# Side-chain swaps at the interface of a nanobody and a Xenorhabdus protein

## The target and its site

The target is a Xenorhabdus protein annotated as containing a calcium-dependent cell adhesion molecule 1 membrane-binding domain. The sequence used here may be just one domain of it.

Target sequence: MSKAELTNGAIFYTQKNYTGSSYQYPENSTVVNLVGTPLNDKFLSVEIGLDSIVFAWRHGSNSQAGQTYREWDTSQADISDIQGLSKFVISPSNRDLLTVKLINASGDSQVFRANIRTYTIPDPVDCYSDGGYEVVGLVPKDGQEYVTSVAVFNDQNIPVTHGAVYFKYNGTDLDIITYNETKPPHMRFEKVSKYHFNFYLEELPDNK

The binder is a 112-residue nanobody (VHH), numbered sequentially along its chain rather than by an antibody scheme.

Starting sequence: EVQLVESGGGLVQAGGSLRLSCVASGITYGLFSMAWYRQPPGNERDWVATIWGSIISYADSVKGRFTVSRDNAKNTLYLQMNSLEPEDTATYYCWDYDSEIWGQGTLVTVSS

Predicted starting complex, target first:
């Protein structure tokens, strides 16, 4: 039973407490999507290497309502609270993550439809809450320019409020090259910390 | 730097078809969030269609007649315009939501 602890990567199990059928995945820079495979929604525990972090999502598409996200840096004896694992990334623990949040700062608790894009999670993510939404991805450190963006949609699926930020890694931090906000400021951008961007929805768009 | 160049406009008879192209340069992330607008002579710029990820939408006046598509390998946004009417006469512009850059426009004239 007890061999040397897993140094990197992860072993997913079809039963809780690291039992049942096991499937080993190495660290990688790309998402593993289980949708359409026999393993979709089948994993219930995961053994995680000492030098690894697992980023995990309930749904294969971020556009599905009820998307749930988990970040595991230690082995998990029971992952059933994610309500069906469909998508994950196994990253070295020394890699940095970019968090992008959409925050409802309008003072209104209405449900709105929104999408957030990052370069590592290209599919739109619908946001159905009064509390905002977030996506997480690997910080790109290749010195190339990337964009992340947010839109809020009206009943006709027209983006009526949007924001975008262009950035690149400078060797120690993310340089903001430029950013765009809808005016009057319905959407405001803030670099909260080194690897954390907020977009604030200041006013709900007119339904037009 | 992002640049957008439209082409494919011209003179066409009512009931005809045209396909507009918008070639983008300076985009490394693909044509995720793009739109077509048009400006009829002497009027303001009107929204025509949007493609945002997998979400595609059209103005009521063009629904069923116009189709937007994209080819990210070629960094090109397309507008297929069928069953053209004189009221479709306008300068057509592509727009990138991420960079907020407009193209220079391409003129479409639909004669009766």
């Amino acid at each position: 039973m007890s061999k040397a602890e897993l140094t990197n990567g992860a072993i997913f199990y079809t039963q809780k407490n690291y039992t049942g059928s096991s499937y080993q995945y190495p660290e990688n820079s790309t998402v593993v999507n289980l949708v359409g495979t026999p393993l979709n929604d089948k994993f219930l525990s995961v053994e995680i290497g000492l030098d690894s972090i697992v980023f995990a999502w309930r749904h294969g598409s971020n556009s599905q309502a009820g998307q749930t996200y988990r970040e595991w840096d230690t082995s998990q004896a029971d992952i059933s609270d994610i309500q069906g694992l469909s998508k994950f990334v196994i990253s070295p623990s020394n890699r940095d993550l970019l968090t992008v949040k959409l925050i409802n700062a309008s003072g209104d608790s209405q449900v709105f439809r929104a999408n957030i894009r990052t370069y590592t999670i290209p599919d739109p993510v619908d946001c159905y809450s009064d509390g905002g939404y977030e996506v997480v991805g690997l910080v790109p450190k290749d010195g190339q320019e990337y964009v992340t963006s947010v839109a809020v949609f009206n009943d006709q699926n027209i983006p009526v409020t949007h924001g975008a930020v262009y950035f690149k890694y400078n060797g120690t931090d993310l340089d903001i090259i430029t950013y765009n906000e809808t005016k009057p400021p319905h959407m405001r951008f803030e670099k909260v910390s080194k690897y954390h961007f907020n977009f604030y929805l200041e006013e709900l768009p007119d339904n037009k | 730097e992002v640049q957008l160049v439209e082409s494919g406009g011209g003179l066409v008879q009512a009931g005809g078809s045209l396909r507009l192209s918008c070639v983008a340069s300076g985009i490394t992330y693909g044509l995720f969030s793009m739109a077509w607008y048009r400006q009829p002579p002497g009027n303001e710029r009107d929204w025509v269609a949007t493609i945002w990820g997998s979400i595609i939408s059209y103005a009521d006046s063009v629904k069923g007649r116009f189709t937007v598509s994209r080819d990210n390998a070629k960094n090109t946004l397309y507008l297929q315009m069928n069953s053209l009417e004189p009221e479709d006469t306008a300068t057509y512009y592509c727009w990138d939501y991420d960079s907020e850059i407009w193209g220079q426009g391409t003129l479409v004239t639909v004669s009766s």

The target's site combines strand residues, including N115, R117, V147, A151, F153, H162, Y166 and N180, with loop residues such as P124, N157, I158 and P159. The nanobody meets it with all three complementarity-determining regions (CDRs) and framework residue W47. Every structure and outcome described here is computed, and none is measured.

In each round, one or two swaps are made in the parent sequence, meaning the best design so far, and the variant is compared with it.

## Round 1: S57I

Replacing S57 in CDR2 with isoleucine is predicted to weaken binding. The serine rests against the target's N157 and hydrogen-bonds to its backbone, whereas the variant cannot be placed with confidence. Isoleucine has no hydroxyl and adds branched bulk, either of which may disturb this contact. Serine is kept.

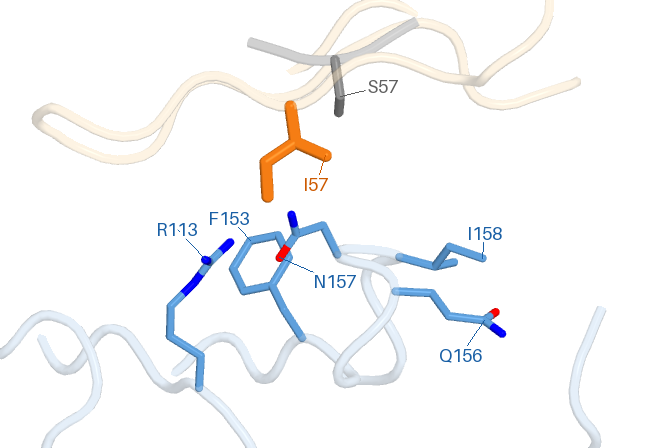
S57I beside target N157 and I158, with the old side chain in gray, the new one in orange and target residues in blue. The close-ups each come from a single predicted structure, whose polar contacts are dashed; the text follows the consensus of the predictions, so the two can differ.

## Round 2: S99N

With S99N in CDR3, the modelled interface deteriorates. S99 hydrogen-bonds through its backbone to target Y166, and the asparagine variant has no reliable pose. Since a backbone bond could in principle survive the swap, the contacts do not explain the result. The parent sequence stands.

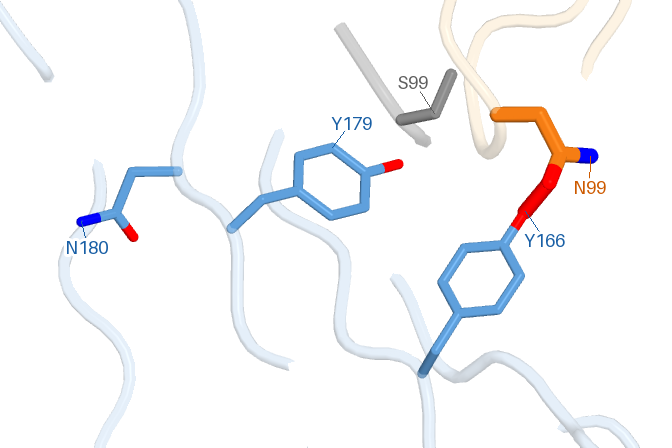
S99N near target Y166, Y179 and N180.

## Round 3: W52Y

The CDR2 swap W52Y outperforms the parent sequence in silico. Tryptophan lies against target N115, V150, A151, F153 and H162. Tyrosine keeps these neighbours except V150, reaches P159 and forms a hydrogen bond to H162. Its smaller ring and polar tip plausibly suit a patch that is hydrophobic but bordered by polar groups.

Other contacts shift too. Binder Y29 gains a backbone hydrogen bond to target R117, while binder D98 touches A164 and hydrogen-bonds to H162. Binder E100 loses its own bond to H162, and I55 leaves target R113. W52Y is carried forward.

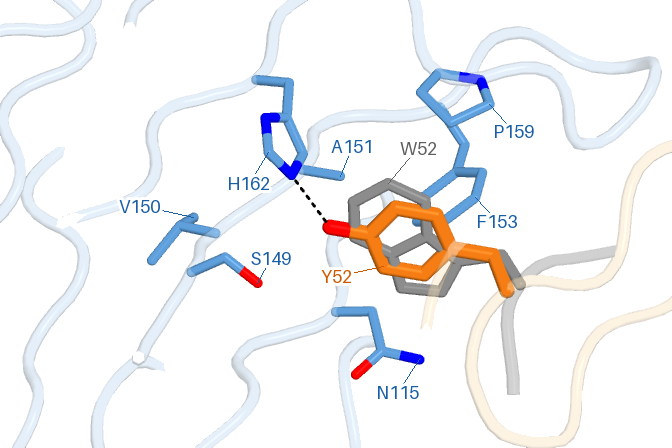
W52Y among target N115, A151, F153, P159 and H162.

## Round 4: Y29D and F32Y

Together, the CDR1 swaps Y29D and F32Y are predicted to improve binding. Y29 packs against target R117, Y119, Y146, V147 and Y166, with a hydrogen bond to Y166 and another from its backbone to R117. Aspartate trades all this for a salt bridge with R117. At position 32, tyrosine preserves phenylalanine's packing on R117 and adds a hydrogen bond to target N115. Binder D98 meanwhile loses its hydrogen bond to target S149.

An acid beside the arginine and a hydroxyl beside the asparagine are both reasonable sources of the gain, but their contributions cannot be separated. Both swaps enter the parent sequence.

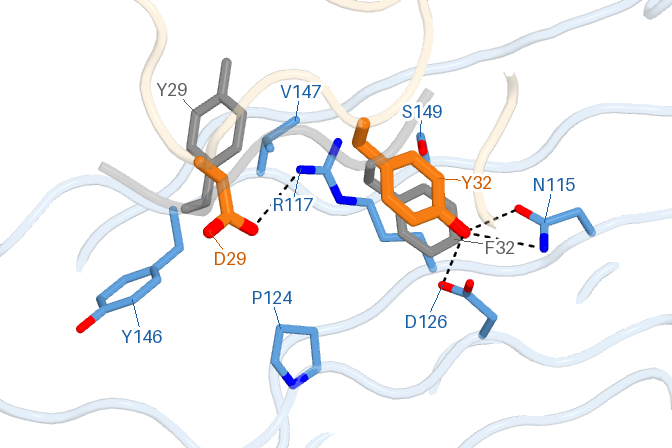
Y29D and F32Y near target N115, R117, Y146 and V147.

## Round 5: D29G and Y52R

Combining D29G in CDR1 with Y52R in CDR2 makes the modelled interaction much weaker. No dependable arrangement of the complex emerges. Glycine removes the carboxylate that pairs with target R117, and arginine replaces the ring lying on N115, A151, F153 and P159. This round alone cannot apportion the loss, and neither swap is retained.

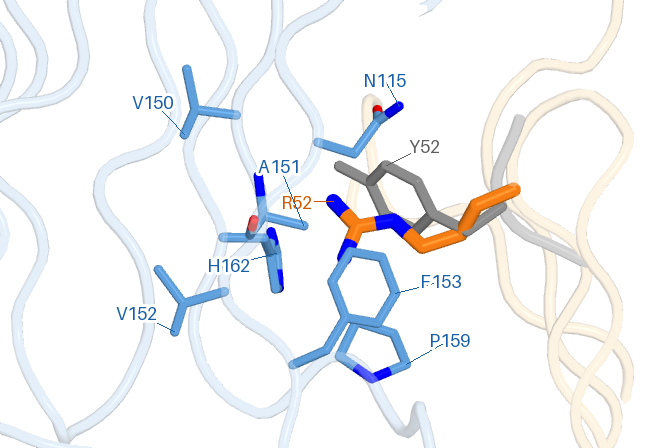
Y52R, laid onto the parent's pose, near target A151, F153, P159 and H162.

## Round 6: S57H

S57H, in CDR2, is predicted to impair binding severely. Serine's packing and hydrogen bond at target N157 give way to an uncertain placement of the whole nanobody. Histidine can form hydrogen bonds, so polarity alone appears insufficient. Taken with the isoleucine result, this suggests little room beside the target's loop. S57 stays.

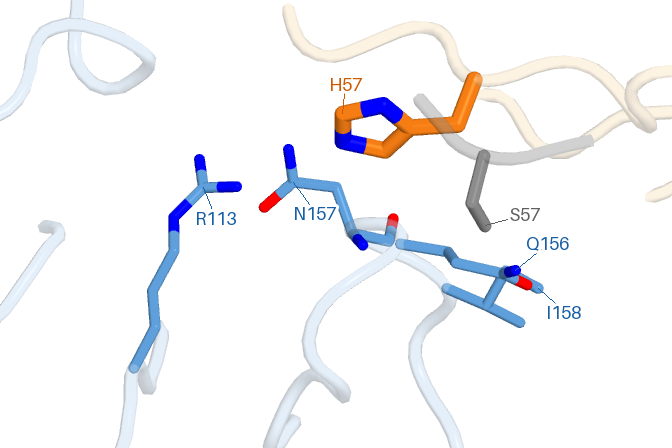
S57H next to target Q156, N157 and I158.

## Round 7: Y97N

The modelled interface deteriorates sharply when Y97 in CDR3 becomes asparagine. The tyrosine spans target P159 and H162, but the shorter amide touches only H162, and binder I55 also loses contact with target N157. Aromatic rings pack well against proline, so the missing ring probably accounts for much of the loss. The swap is discarded.

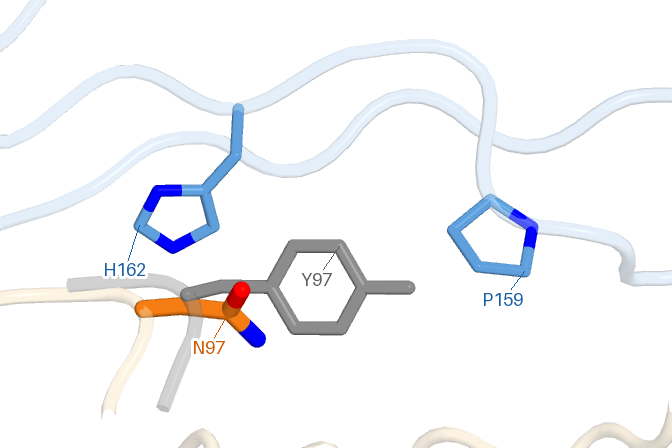
Y97N facing target P159 and H162.

## Round 8: D98Y

A variant carrying D98Y in CDR3 underperforms by a wide margin in silico. D98 forms a salt bridge with target R117, packs against V147 and A164, and hydrogen-bonds through its backbone to N180. With tyrosine, the pose is unresolved. The swap likely both removes a charge pair and forces a large ring into space suited to a short side chain. Aspartate remains.

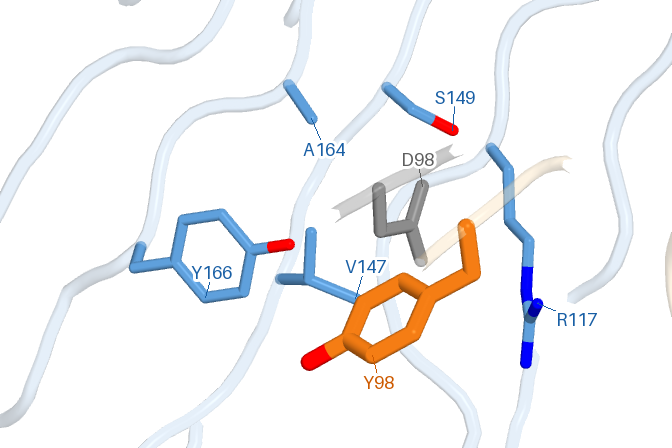
D98Y near target R117, V147, A164 and Y166.

## Round 9: Y32R

Y32R in CDR1 is predicted to weaken binding greatly. Tyrosine hydrogen-bonds to target N115 and lies against R117, while the arginine variant finds no convincing fit. Both phenylalanine and tyrosine offer R117 an aromatic face, whereas arginine brings a like charge that may repel it. The parent sequence keeps Y32.

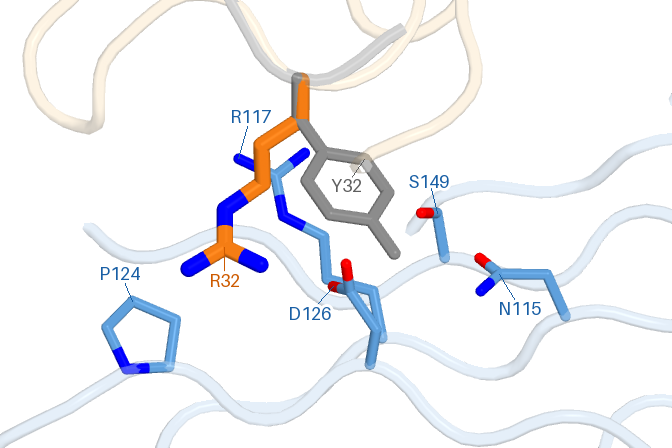
Y32R, overlaid on the parent's pose, beside target N115, R117 and P124.

## Round 10: Y52R

On its own, the CDR2 swap Y52R makes the modelled interaction far weaker. Tyrosine's packing on target N115, A151, F153 and P159 is replaced by no trustworthy pose. A flexible, charged side chain presumably covers this largely nonpolar patch poorly. Y52R would therefore suffice to explain round 5, leaving the effect of D29G unknown. Y52 is retained.

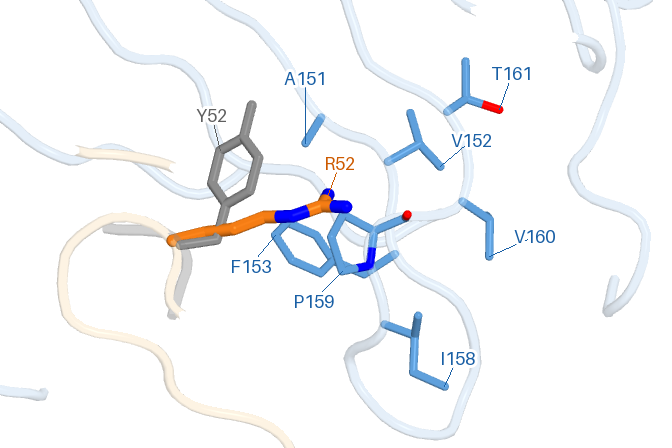
Y52R, superposed on the parent's pose, near target A151, F153 and P159.

## Round 11: D29Y and S54D

Pairing D29Y in CDR1 with S54D in CDR2 is predicted to impair binding heavily. D29 supplies a salt bridge to target R117, S54 has no persistent target contact, and the double variant cannot be positioned reliably. Tyrosine at 29 is accommodated in earlier designs, although alongside F32. The cause could thus be the lost salt bridge, a poor match with Y32, or the new charge at 54. Both swaps are dropped.

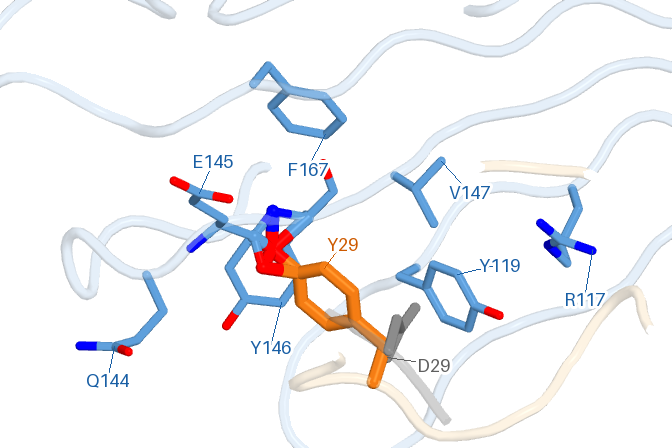
D29Y near target R117, Y119, Y146 and V147.

## Round 12: Y52F

With Y52F in CDR2, the modelled interface deteriorates drastically. Phenylalanine retains the ring that packs on target N115, A151, F153 and P159, yet the model settles on no clear pose. Only the hydroxyl is missing, which points to the hydrogen bond to H162 seen in round 3, though that bond does not appear consistently. Across the residues tried, this position seems to favor an aromatic ring bearing a polar group. Tyrosine stays.

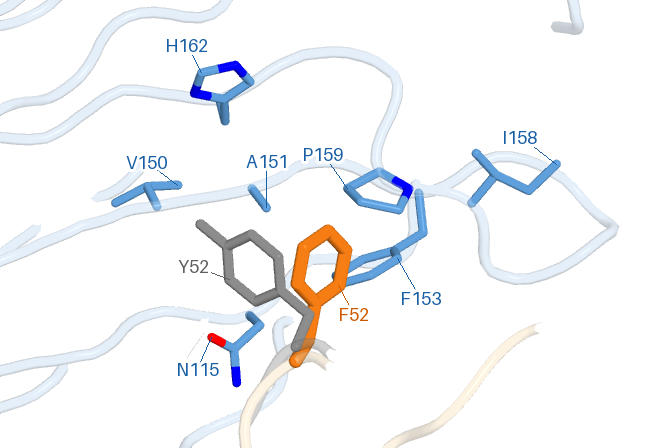
Y52F, laid onto the parent's pose, among target N115, F153, P159 and H162.

## Round 13: S33Y and S57T

The combination of S33Y in CDR1 and S57T in CDR2 underperforms badly in silico. S33 only grazes target R117, and S57 hydrogen-bonds to the backbone of N157. The variant's placement is uncertain. Tyrosine adds considerable bulk, while threonine keeps a hydroxyl but adds a methyl group. Either could crowd the interface, and neither is tested alone. Both serines are kept.

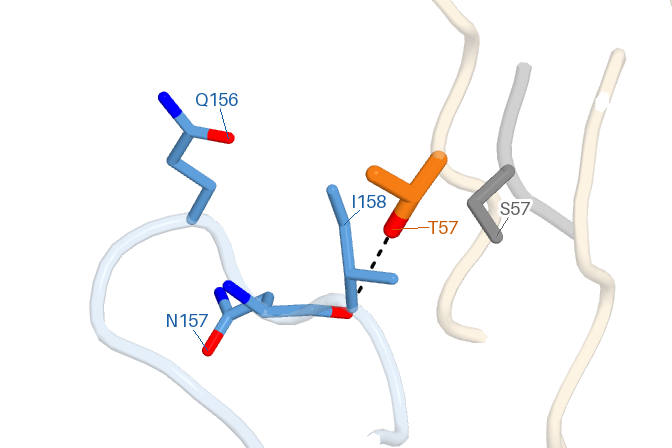
S57T beside target Q156, N157 and I158.

## Round 14: E100Q

E100Q in CDR3 is predicted to strengthen binding. Glutamate packs against target N180, whereas glutamine rests on the neighbouring E181. The two side chains are similar in size, so the likely benefit is the removal of a negative charge near an acidic target residue. Q100 joins the parent sequence.

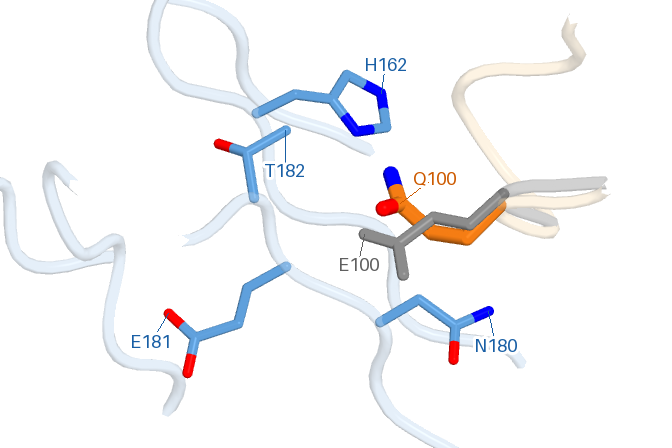
E100Q near target H162, N180 and E181.

## Round 15: T50K

When T50 in CDR2 becomes lysine, the modelled interaction gets much weaker. Threonine packs on target P159, and the lysine variant lacks a well-defined pose. A long, charged side chain is probably hard to accommodate against this nonpolar part of the loop. T50 is preserved.

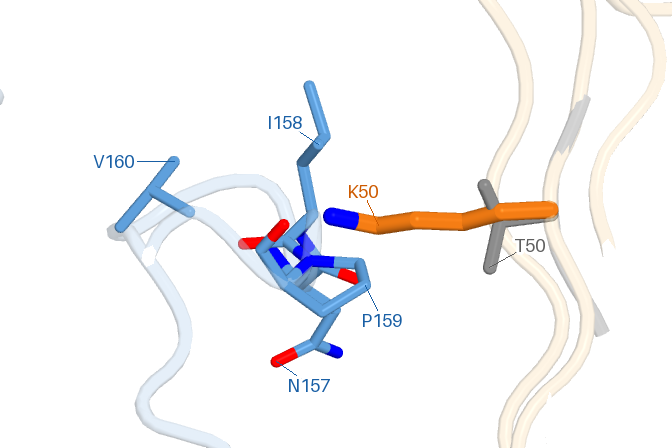
T50K, overlaid on the parent's pose, near target I158 and P159.

## Round 16: T28P

The CDR1 swap T28P leaves predicted binding essentially unchanged. Threonine touches target E145 and Y146, while proline keeps E145 and exchanges Y146 for Y166. One packing contact seems to substitute for another, suggesting some tolerance here. The parent sequence keeps T28.

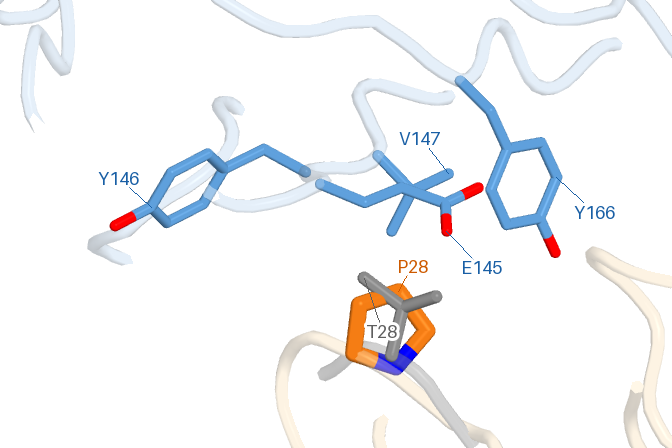
T28P near target E145, Y146 and Y166.

## The resulting design

The best design carries Y29D, F32Y, W52Y and E100Q. It far outperforms the starting nanobody in silico, although its interface is predicted with only moderate confidence.

Final sequence: EVQLVESGGGLVQAGGSLRLSCVASGITDGLYSMAWYRQPPGNERDWVATIYGSIISYADSVKGRFTVSRDNAKNTLYLQMNSLEPEDTATYYCWDYDSQIWGQGTLVTVSS

In its model, binder Y52 and D98 both hydrogen-bond to target H162, as does the backbone of Y97. Binder Y32 also bonds to the backbone of target P122. The salt bridge from D29 is not evident here, so its importance remains uncertain.

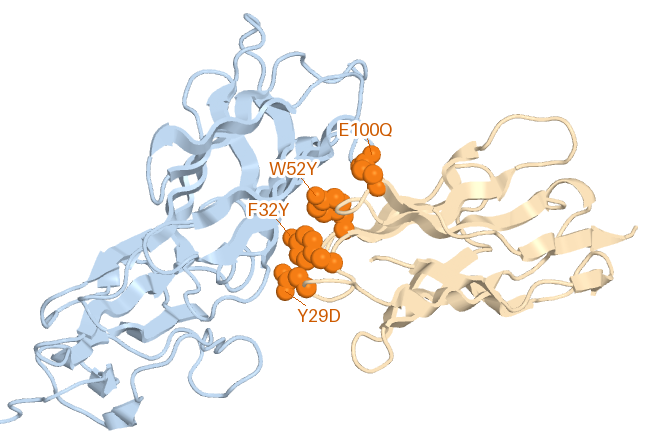
The final complex, with the target in pale blue, the binder in pale orange and side chains that differ from the start as orange spheres.

## What the target wants from a binder

The predictions favor an interface carried by binder positions 32, 52, 97 and 98. Around target R117, they favor a short acid at 98 and an aromatic ring at 32, where tyrosine can also reach N115. Over target A151, F153, P159 and H162, they favor tyrosine at 52, hydroxyl included, with another tyrosine at 97 covering P159 and H162.

Compact residues suit the target's N157–P159 loop, with serine preferred at binder position 57 and threonine at 50. In CDR3, serine is favored over asparagine at 99, and neutral glutamine over glutamate at 100, beside target E181. Position 28 accepts threonine or proline, while aspartate at 29 is supported only in combination with Y32.

The predictions argue against positive charge at 32, 50 or 52, bulky side chains at 57 or 98, and removal of the hydroxyl at 52 or the ring at 97.